The target is kinesin light chain from Amphimedon queenslandica.

Target sequence: YCCGAERNVVALRLLYRVMYLIMLTLGEDHPEMSNVDFNIGLLLSNAGHYEESQAYLESARRLQNK

Starting antibody Fv, numbered sequentially along each chain: VH: EVQLVESGGDLVKPGGSLKLSCAASGFTFSRYVMSWVRQTPDKRLEWVATINRSGSSTYYPDTVKGRFTISRDNAKNTLYLQMSSLKSEDTAMYYCTRDLLGSDYVPMPMRYWGQGTSVTVSS VL: NIMMTQSPSSLAVSAGEKVTMNCKSSQSLYDDILDENALAWYQQKPGQSPKLLIYWASKRESGVPDRFTGSGSGTDFTLTISSVQTEDLAVYYCHQYVDYDSQTFGGGTKLEIK

Predicted structure:
């Protein structure tokens, strides 16, 4: 079971691929972008970066409410 | 429609200070990485400053580090550039820019540019 | 600092001609985690702000005509306009964004239409 460096690589690939797909298909500020921010928040929380994680989770919630 | 509107450019003397503003609309401001880029009279483009989503991380080239401060107010949808110890080589059109996808972890190119605000540093 | 060198500095062509312009970096722009090159091209028409054309070396921004093609990798990059139109009169800039604390633009290539 690997360290936070492996999780950062996964987060970067997920972030880039999902954000790019959503931008192409739905638009850059579409509520579906919230799933990307949510997953980043989870990865940051699991890595112990709680303050930054909270910012991403709040961004995801705001996008859902749109 | 994404809009970035710079203001605050002026004529100032060397050694002076100036604060630029960029009013943003048409997108969720707090989700994007923002930058300032300047264009000198010879038409060269120079990156000046970058700030992450929350404002917790800022980045500068050596040419302005220690003299310029980028900041943002996410409640007011406004980006700032505080310039001090101005030199003649700081004379330029200053553009506010927004990144492509709003990624703190993957640097992105500048998708949207404002119209610019002109700064002249002359005695 | 990654130096960006563009060539030629200017050129003039007739409408309908093919144009190739080059951008070279002093260091590789390749990101092996993303499998992408951190290189963008911008177009600046007279009196206007720069406009994004190409990102990640070869991806065309939305609304950019098919005649614009970006190619290259590592340190050598090319912007090609397959059939130049009169509205393509502009200065073209390359930009490296490998890291947030190290970003540089090329000196530009001025394209004129005869």
């Amino acid at each position: 079971y690997c360290c936070g460096a492996e999780r950062n690589v996964v987060a970067l690939r997920l972030l880039y691929r999902v954000m790019y797909l959503i931008m192409l298909t739905l638009g850059e500020d579409h509520p579906e972008m919230s799933n990307v921010d949510f997953n980043i928040g989870l990865l940051l929380s699991n890595a112990g970066h709680y303050e930054e994680s909270q910012a991403y989770l709040e961004s995801a919630r705001r996008l859902q409410n749109k | 429609e994404v809009q970035l509107v710079e203001s605050g450019g002026d004529l100032v003397k060397p050694g002076g200070s100036l604060k630029l503003s960029c009013a943003a609309s048409g997108f969720t401001f707090s989700r994007y990485v923002m930058s300032w880029v300047r264009q000198t009279p010879d038409k060269r483009l120079e990156w000046v400053a970058t700030i992450n989503r929350s404002g917790s991380s800022t980045y500068y080239p050596d040419t302005v580090k220690g003299r310029f401060t980028i900041s943002r107010d996410n409640a007011k949808n406004t980006l700032y550039l505080q310039m001090s110890s101005l030199k003649s080589e700081d004379t330029a059109m200053y553009y506010c820019t927004r990144d492509l996808l709003g990624s703190d972890y993957v640097p992105m190119p500048m998708r949207y540019w404002g119209q610019g605000t002109s700064v002249t540093v002359s005695s | 600092n990654i130096m960006m060198t563009q060539s030629p500095s200017s050129l003039a062509v007739s409408a309908g001609e093919k144009v190739t312009m080059n951008c070279k970096s002093s260091q590789s722009l390749y990101d092996d985690i993303l499998d992408e090159n951190a290189l963008a091209w911008y177009q600046q028409k007279p009196g206007q702000s720069p406009k994004l054309l190409i990102y990640w070396a070869s991806k065309r921004e939305s609304g950019v005509p098919d005649r614009f093609t970006g190619s290259g990798s590592g340190t050598d990059f090319t912007l090609t306009i397959s059939s130049v139109q009169t509205e393509d009169l502009a200065v073209y800039y390359c930009h490296q964004y490998v890291d947030y604390d190290s970003q540089t633009f090329g000196g530009g290539t001025k394209l004129e239409i005869k």

All structures and outcomes here come from a structure prediction model, and real binding may differ.

## Candidate 1: heavy F27Y

Heavy F27, in CDR-H1, only grazes D29 in a loop of the target. With tyrosine there, the candidate outperforms the starting design in silico and becomes the parent for further changes. The added hydroxyl leaves that contact marginal. Elsewhere, heavy R31 gains a hydrogen bond to target S59 and heavy L100 loses its packing against target M23, so any benefit seems indirect.

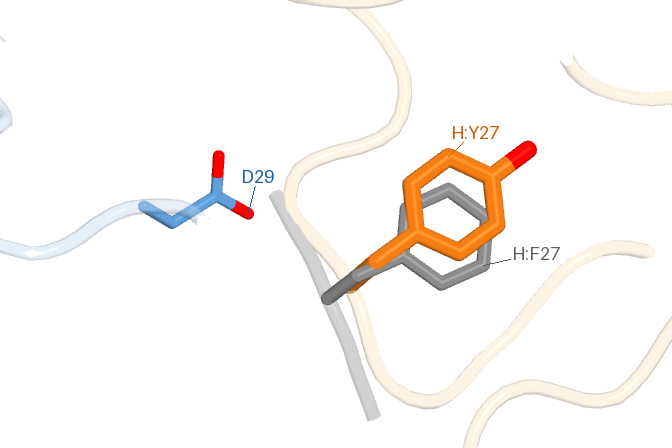
Heavy F27Y beside target D29, with the old side chain in gray, the new one in orange and target residues in blue. In every panel, a dashed line is a polar contact in that particular model; the text goes by what most predictions agree on, which may be fewer bonds.

## Candidate 2: heavy S103N

Heavy S103, in CDR-H3, rests against Y16 on a target helix. Asparagine underperforms the parent by a wide margin in silico and is not kept. The model cannot place this antibody confidently, leaving no contacts to show why the larger amide fares poorly in this background.

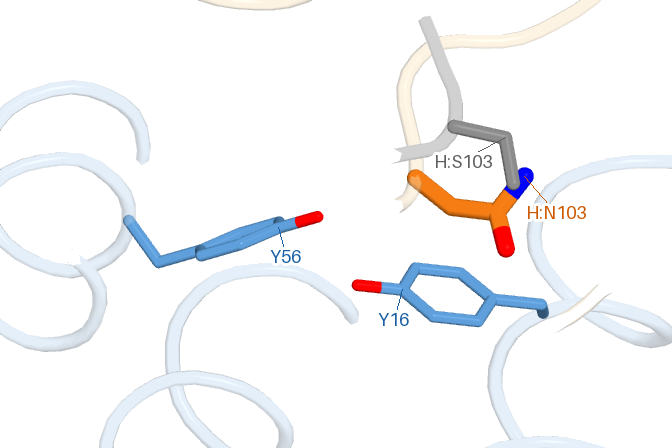
Heavy S103N with target Y16 and Y56.

## Candidate 3: heavy Y27M, heavy R31K, light D35K

Heavy R31 forms salt bridges with target D29 and D37, hydrogen-bonds to S59 and leans on L63. Heavy Y27 and light D35 only brush target D29 and R17, respectively. Together the changes underperform badly in silico, and the parent stays. No reliable complex emerges. Lysine may be unable to span the acids as arginine's broad guanidinium does, and light K35 could repel target R17, but neither effect is isolated.

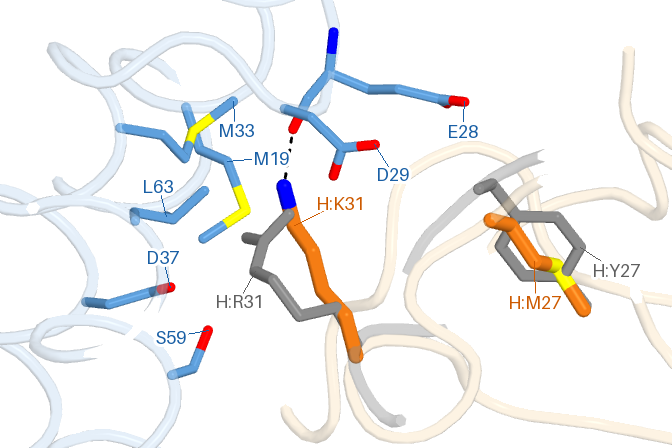
Heavy R31K and Y27M with target residues including D29, D37, S59 and L63.

## Candidate 4: heavy S56A, R98Y, Y112G

Heavy R98, at the base of CDR-H3, makes a salt bridge with target E28. Heavy Y112 lies at the fringe of that same glutamate, and heavy S56 at the fringe of target E52. In silico, the candidate greatly underperforms and is dropped. Its pose is uncertain. Removing a charge partner of E28 is one plausible cause, and a glycine that loosens the loop's base is another.

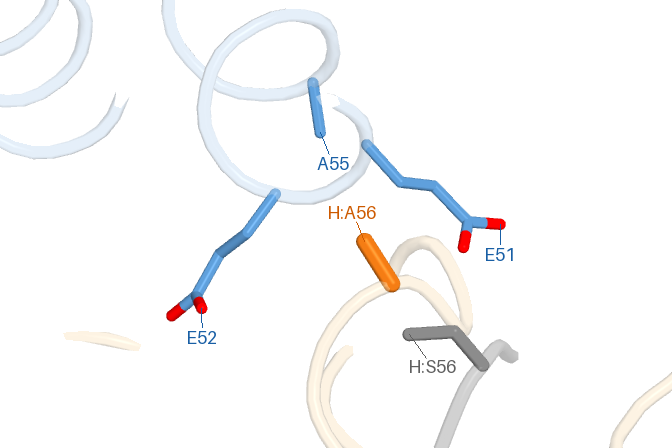
Heavy S56A with target E51, E52 and A55.

## Candidate 5: heavy S103M, heavy V106L, light Y55L

Heavy S103 and V106 both lie against target Y16, while the framework residue light Y55 packs with target Y20 and hydrogen-bonds to it. This set also underperforms the parent severely in silico and is discarded. The model finds no convincing arrangement. Leucine cannot supply the tyrosine's hydrogen bond, and the bulkier heavy residues may crowd Y16, though the blame cannot be divided.

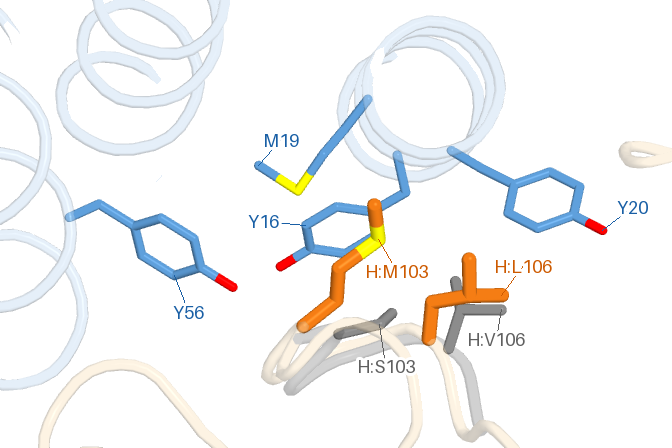
Heavy S103M and V106L with target Y16, M19, Y20 and Y56.

## Candidate 6: heavy D104T, light L34V, light D35E

Heavy D104 hydrogen-bonds to target Y56 and makes a backbone hydrogen bond with Y16. In CDR-L1, light L34 packs against target R13 and has a backbone hydrogen bond with R17, which light D35 just reaches. The candidate outperforms the parent in silico, and all three changes carry forward.

Heavy T104 now packs against and hydrogen-bonds to both target E52 and Y56, and heavy N52 and R53 also engage E52. Light V34 and E35 make only faint contact, while heavy T28 and R31 lose target K66 and L63, respectively. In the starting design, heavy D104 sits close to the like charge of E52, so a neutral hydroxyl plausibly turns repulsion into hydrogen bonding. The threonine is not tested alone, however.

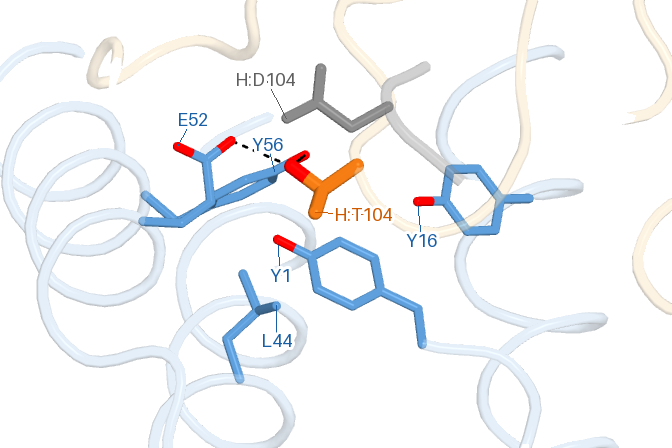
Heavy D104T with target residues including Y16, L44, E52 and Y56.

## Candidate 7: heavy R111E, light I33V, light Y55N

Heavy R111 pairs with target E28 and lies along M23. Light I33 sits against target R13, and light Y55 holds target Y20. The result underperforms heavily in silico, so the parent is unchanged. No trustworthy pose is available, but the charge reversal would put an acid next to E28, and both light changes remove packing surface. Any of these could contribute.

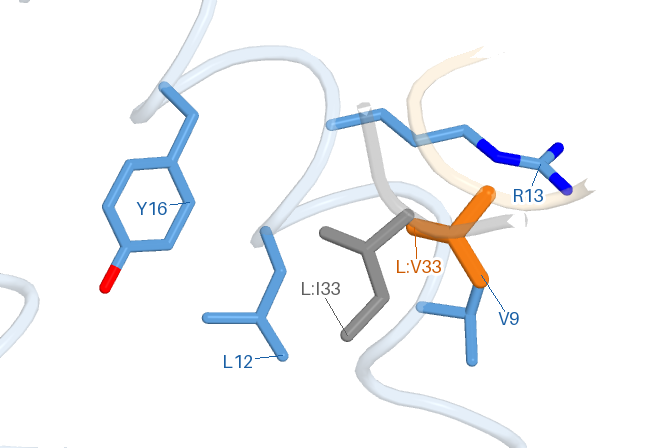
Light I33V, laid onto the earlier design's pose, with target V9, L12, R13 and Y16.

## Candidate 8: light N37Y

Light N37, in CDR-L1, has no lasting contact with the target. Tyrosine outperforms it in silico, giving a new parent. The ring makes no steady contact either, so the interface does not explain the gain. It might support the neighbouring loops from within the antibody.

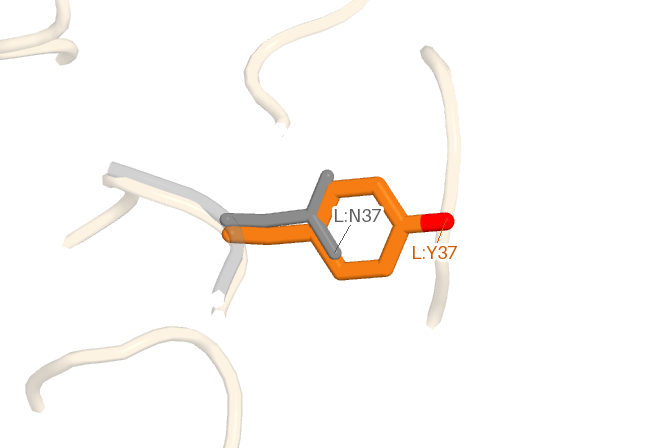
Light N37Y, with no target residue near enough to draw.

## Candidate 9: heavy Y32H, L101K, T104Q

Heavy Y32 packs with and hydrogen-bonds to target D29. Heavy L101 nestles among target M19, Y20 and M23, and heavy T104 links E52, Y56 and Y16. Changing all three underperforms sharply in silico, and none is retained. The complex is not confidently predicted. A lysine charge in a hydrophobic patch is a likely liability, although the other changes also alter hydrogen-bonding groups.

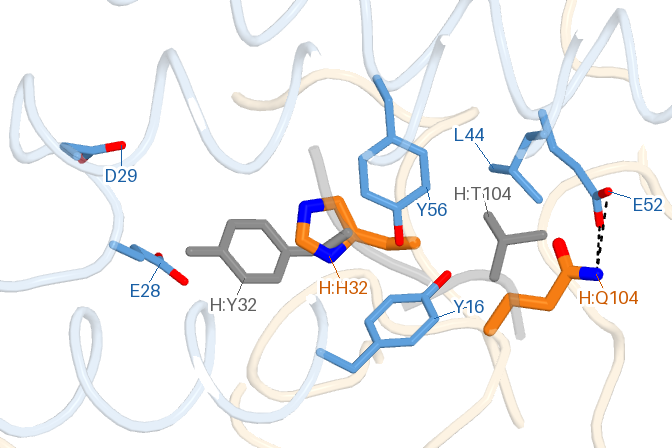
Heavy T104Q and Y32H with target residues including D29, E52 and Y56.

## Candidate 10: heavy S103N

Asparagine is tried again, now on a parent with the changes from candidates 6 and 8, where heavy S103 still meets target Y16. It underperforms by a large margin in silico and is set aside. This time there is a pose, with heavy N103 against target M19. Heavy T104 and Y105 lose backbone hydrogen bonds to target Y16, and Y105 stops packing there, while heavy R31 and R53 gain contacts. This trade does not clearly account for so large a drop.

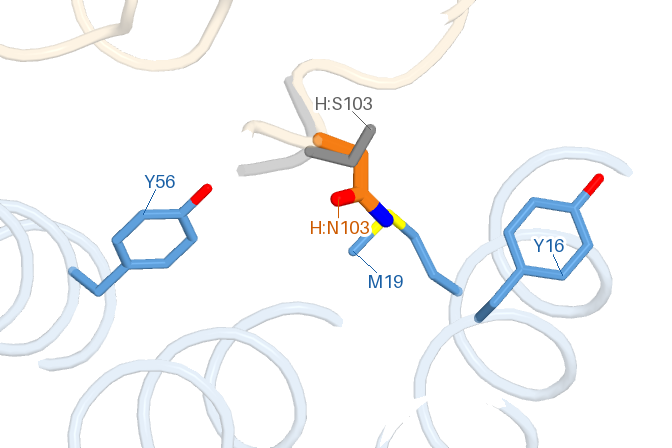
Heavy S103N with target Y16, M19 and Y56.

## Candidate 11: heavy S54K, heavy S103M, light V34M

Heavy S54, in CDR-H2, fits against target E51 and E52 and hydrogen-bonds to E52. Heavy S103 contacts target Y16, which light V34 only skims. In silico this combination underperforms drastically, and the parent stands. The pose is unresolved. Lysine might seem suited to the glutamates, but each change enlarges a small residue, and crowding could outweigh any attraction.

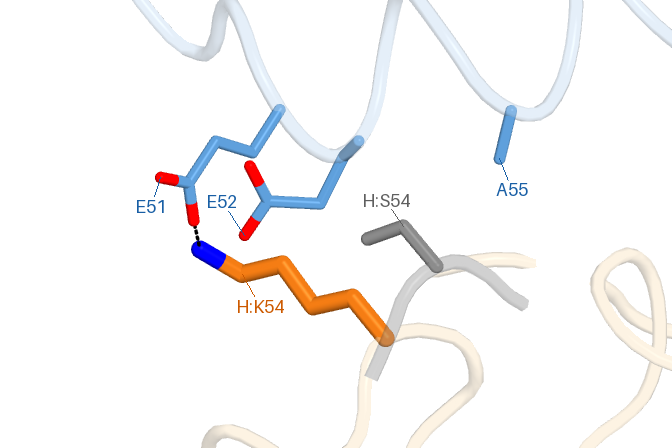
Heavy S54K with target E51, E52 and A55.

## Candidate 12: light D31N

Light D31, in CDR-L1, does not touch the target consistently. Replacing the acid with its amide roughly matches the parent in silico, and the change is not adopted. Light N31 also stays clear. Heavy R31 gains contact with target S59 and heavy R53 a hydrogen bond to Y56, while heavy S103, T104 and Y105 lose contacts with Y16. Those Y16 backbone hydrogen bonds therefore appear dispensable or replaceable.

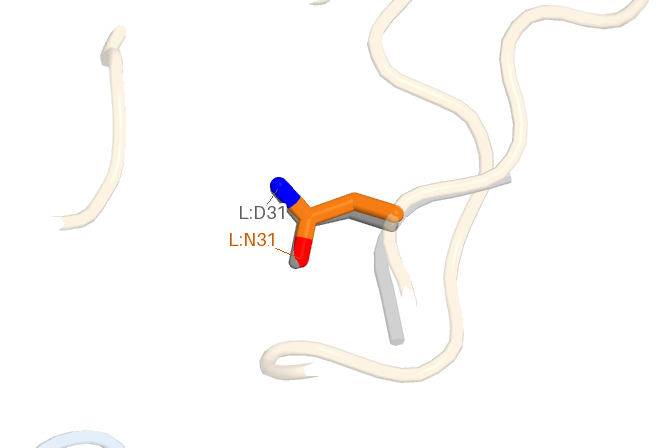
Light D31N, with no target residue within drawing distance.

## Candidate 13: heavy L101V

Heavy L101 fills the patch formed by target M19, Y20 and M23. Valine, though still hydrophobic, strongly underperforms in silico, so leucine stays. The model no longer settles on a pose. A shorter, beta-branched side chain probably cannot reach into the patch, which suggests that shape matters here as well as hydrophobicity.

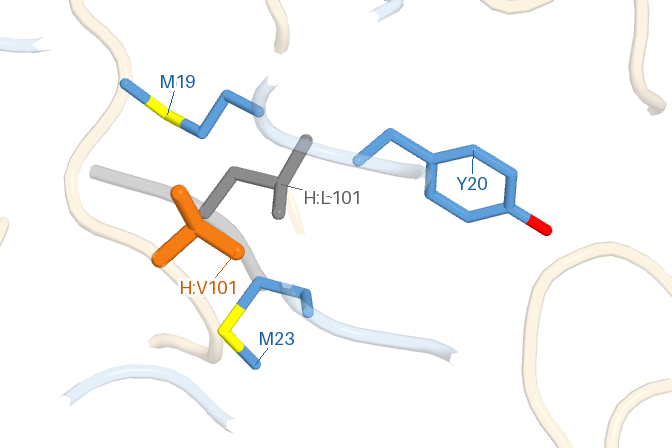
Heavy L101V with target M19, Y20 and M23.

## Candidate 14: heavy V106P

Heavy V106 sits against the ring of target Y16. The proline candidate underperforms massively in silico and is abandoned. With no dependable pose, the reason is inferred: proline removes a backbone NH and restricts backbone angles, which may distort CDR-H3.

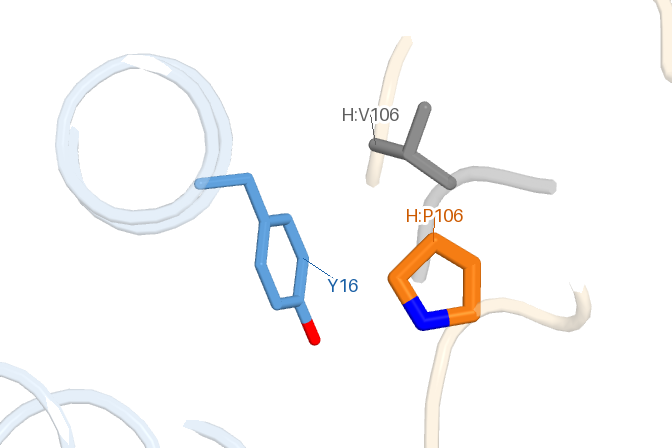
Heavy V106P beside target Y16.

## Candidate 15: heavy R111K

Heavy R111 combines a salt bridge to target E28 with packing against M23. Lysine underperforms in silico, and arginine is retained. Heavy K111 keeps the salt bridge but loses M23, and new contact between heavy R31 and target S59 does not compensate. The position seems to need arginine's broad, flat end as well as its charge.

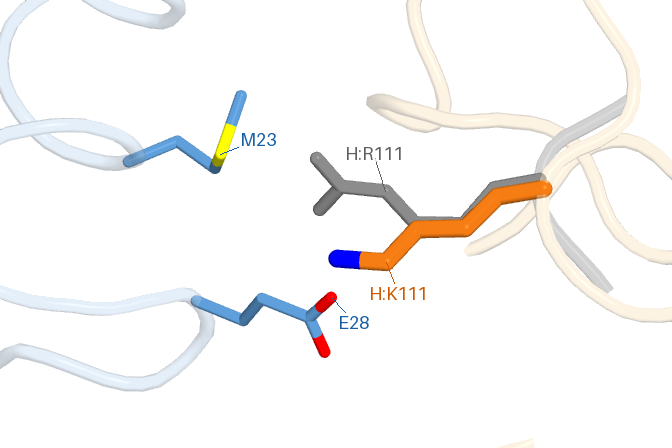
Heavy R111K with target M23 and E28.

## Candidate 16: light I33P

In the current parent, light I33 makes hydrophobic contact with target L12. Against that parent, proline underperforms steeply in silico and is not carried forward. The placement is too uncertain to read, but proline offers less reach toward L12 and may bend CDR-L1 away from the helix.

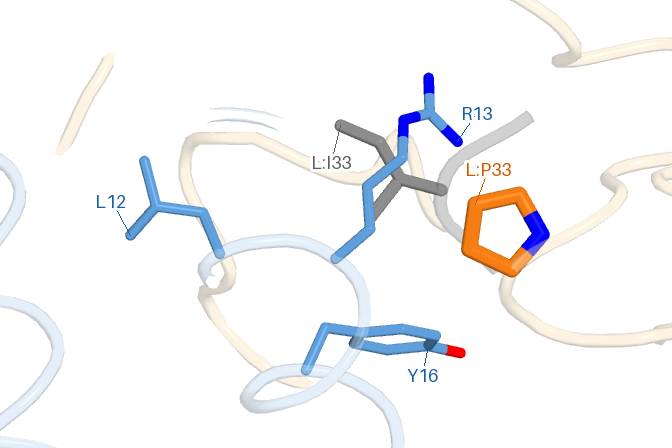
Light I33P with target L12, R13 and Y16.

## Candidate 17: heavy S56A, light I33N, light K59Y

Heavy S56 rests against target E51, light I33 meets target L12, and light K59, in CDR-L2, is at the edge of target Y20. The candidate falls far behind, underperforming the parent in silico, and is left out. No credible complex is predicted. A polar amide would suit L12 poorly, in keeping with the other losses involving light I33, but the accompanying changes may matter too.

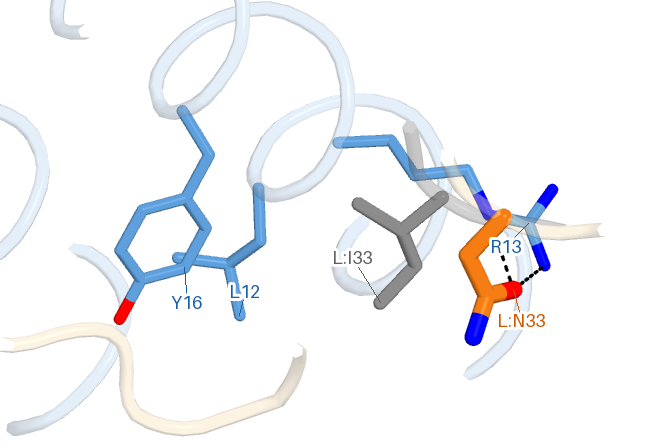
Light I33N with target L12, R13 and Y16.

## Candidate 18: heavy Y27F, heavy S103N, light D31N

Heavy Y27, which grazes target D29, returns to phenylalanine. Heavy S103 lies against target Y16, and light D31 has no steady contact. The combination outperforms the parent in silico, and all three changes are kept.

Heavy N103 packs against target M19, while heavy F27 remains marginal and light N31 stays clear. Heavy R31 gains contacts with target S59 and L63. Heavy S30 loses its hydrogen bond to target R62, and heavy T104 and Y105 lose their backbone bonds to Y16. Individually, heavy S103N does much worse, light D31N makes little difference, and heavy Y27F undoes an earlier gain. The benefit apparently depends on the combination, in a way the contacts do not explain.

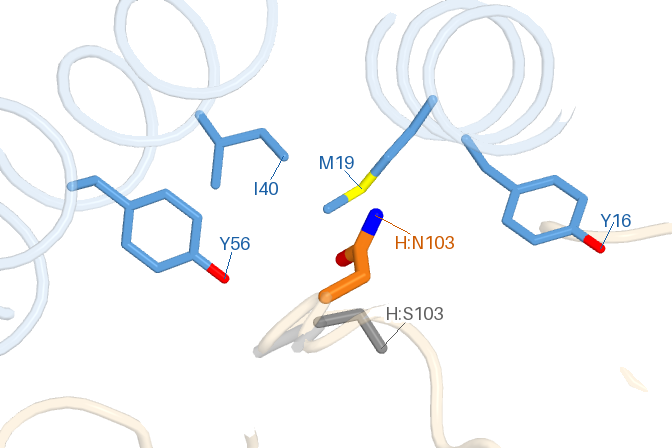
Heavy S103N with target Y16, M19, I40 and Y56.

Candidate 18 is the best design overall, far outperforming the start in silico with a confidently predicted interface. It carries heavy S103N and D104T, and light D31N, L34V, D35E and N37Y.

Final sequence: VH: EVQLVESGGDLVKPGGSLKLSCAASGFTFSRYVMSWVRQTPDKRLEWVATINRSGSSTYYPDTVKGRFTISRDNAKNTLYLQMSSLKSEDTAMYYCTRDLLGNTYVPMPMRYWGQGTSVTVSS VL: NIMMTQSPSSLAVSAGEKVTMNCKSSQSLYNDIVEEYALAWYQQKPGQSPKLLIYWASKRESGVPDRFTGSGSGTDFTLTISSVQTEDLAVYYCHQYVDYDSQTFGGGTKLEIK

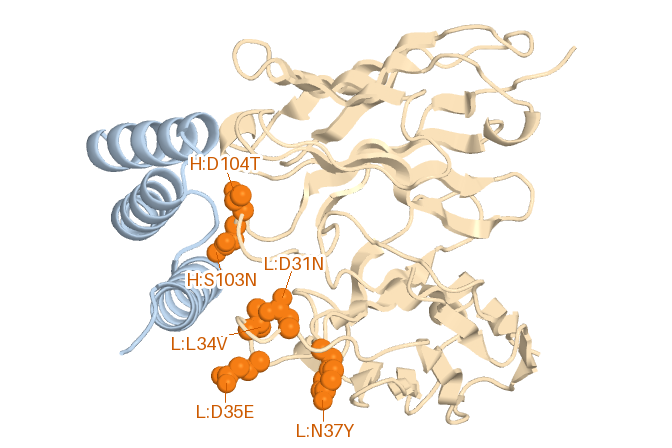
The final complex, with the target in pale blue, the antibody in pale orange and side chains that differ from the start as orange spheres.

For this target, the predictions favor hydrophobic side chains fitted to the exposed helices. Heavy L101 covers target Y16, M19, Y20 and M23, heavy V106 meets Y16, and light I33 meets L12. Single changes support keeping all three. Heavy Y105 against target L12, I40 and L44 is untested, and light Y55 against target Y20 is changed only in losing combinations.

The target's acids call for different partners. Arginines at heavy 98 and 111 pair with E28, and those at heavy 31 and 53 serve the D29 and D37 region, although only heavy 111 is tested alone. Around target E52 and Y56, the model favors small, neutral hydrogen-bonding residues such as heavy T104 and S54. Light E35 complements target R13 and R17 in the final model.

The predictions argue against shortening or charging heavy L101, putting proline at heavy 106 or light 33, replacing heavy R111 even with lysine, and probably placing an acid beside target E52. Heavy N103 is favored only together with heavy F27 and light N31, so it is best treated as part of that set.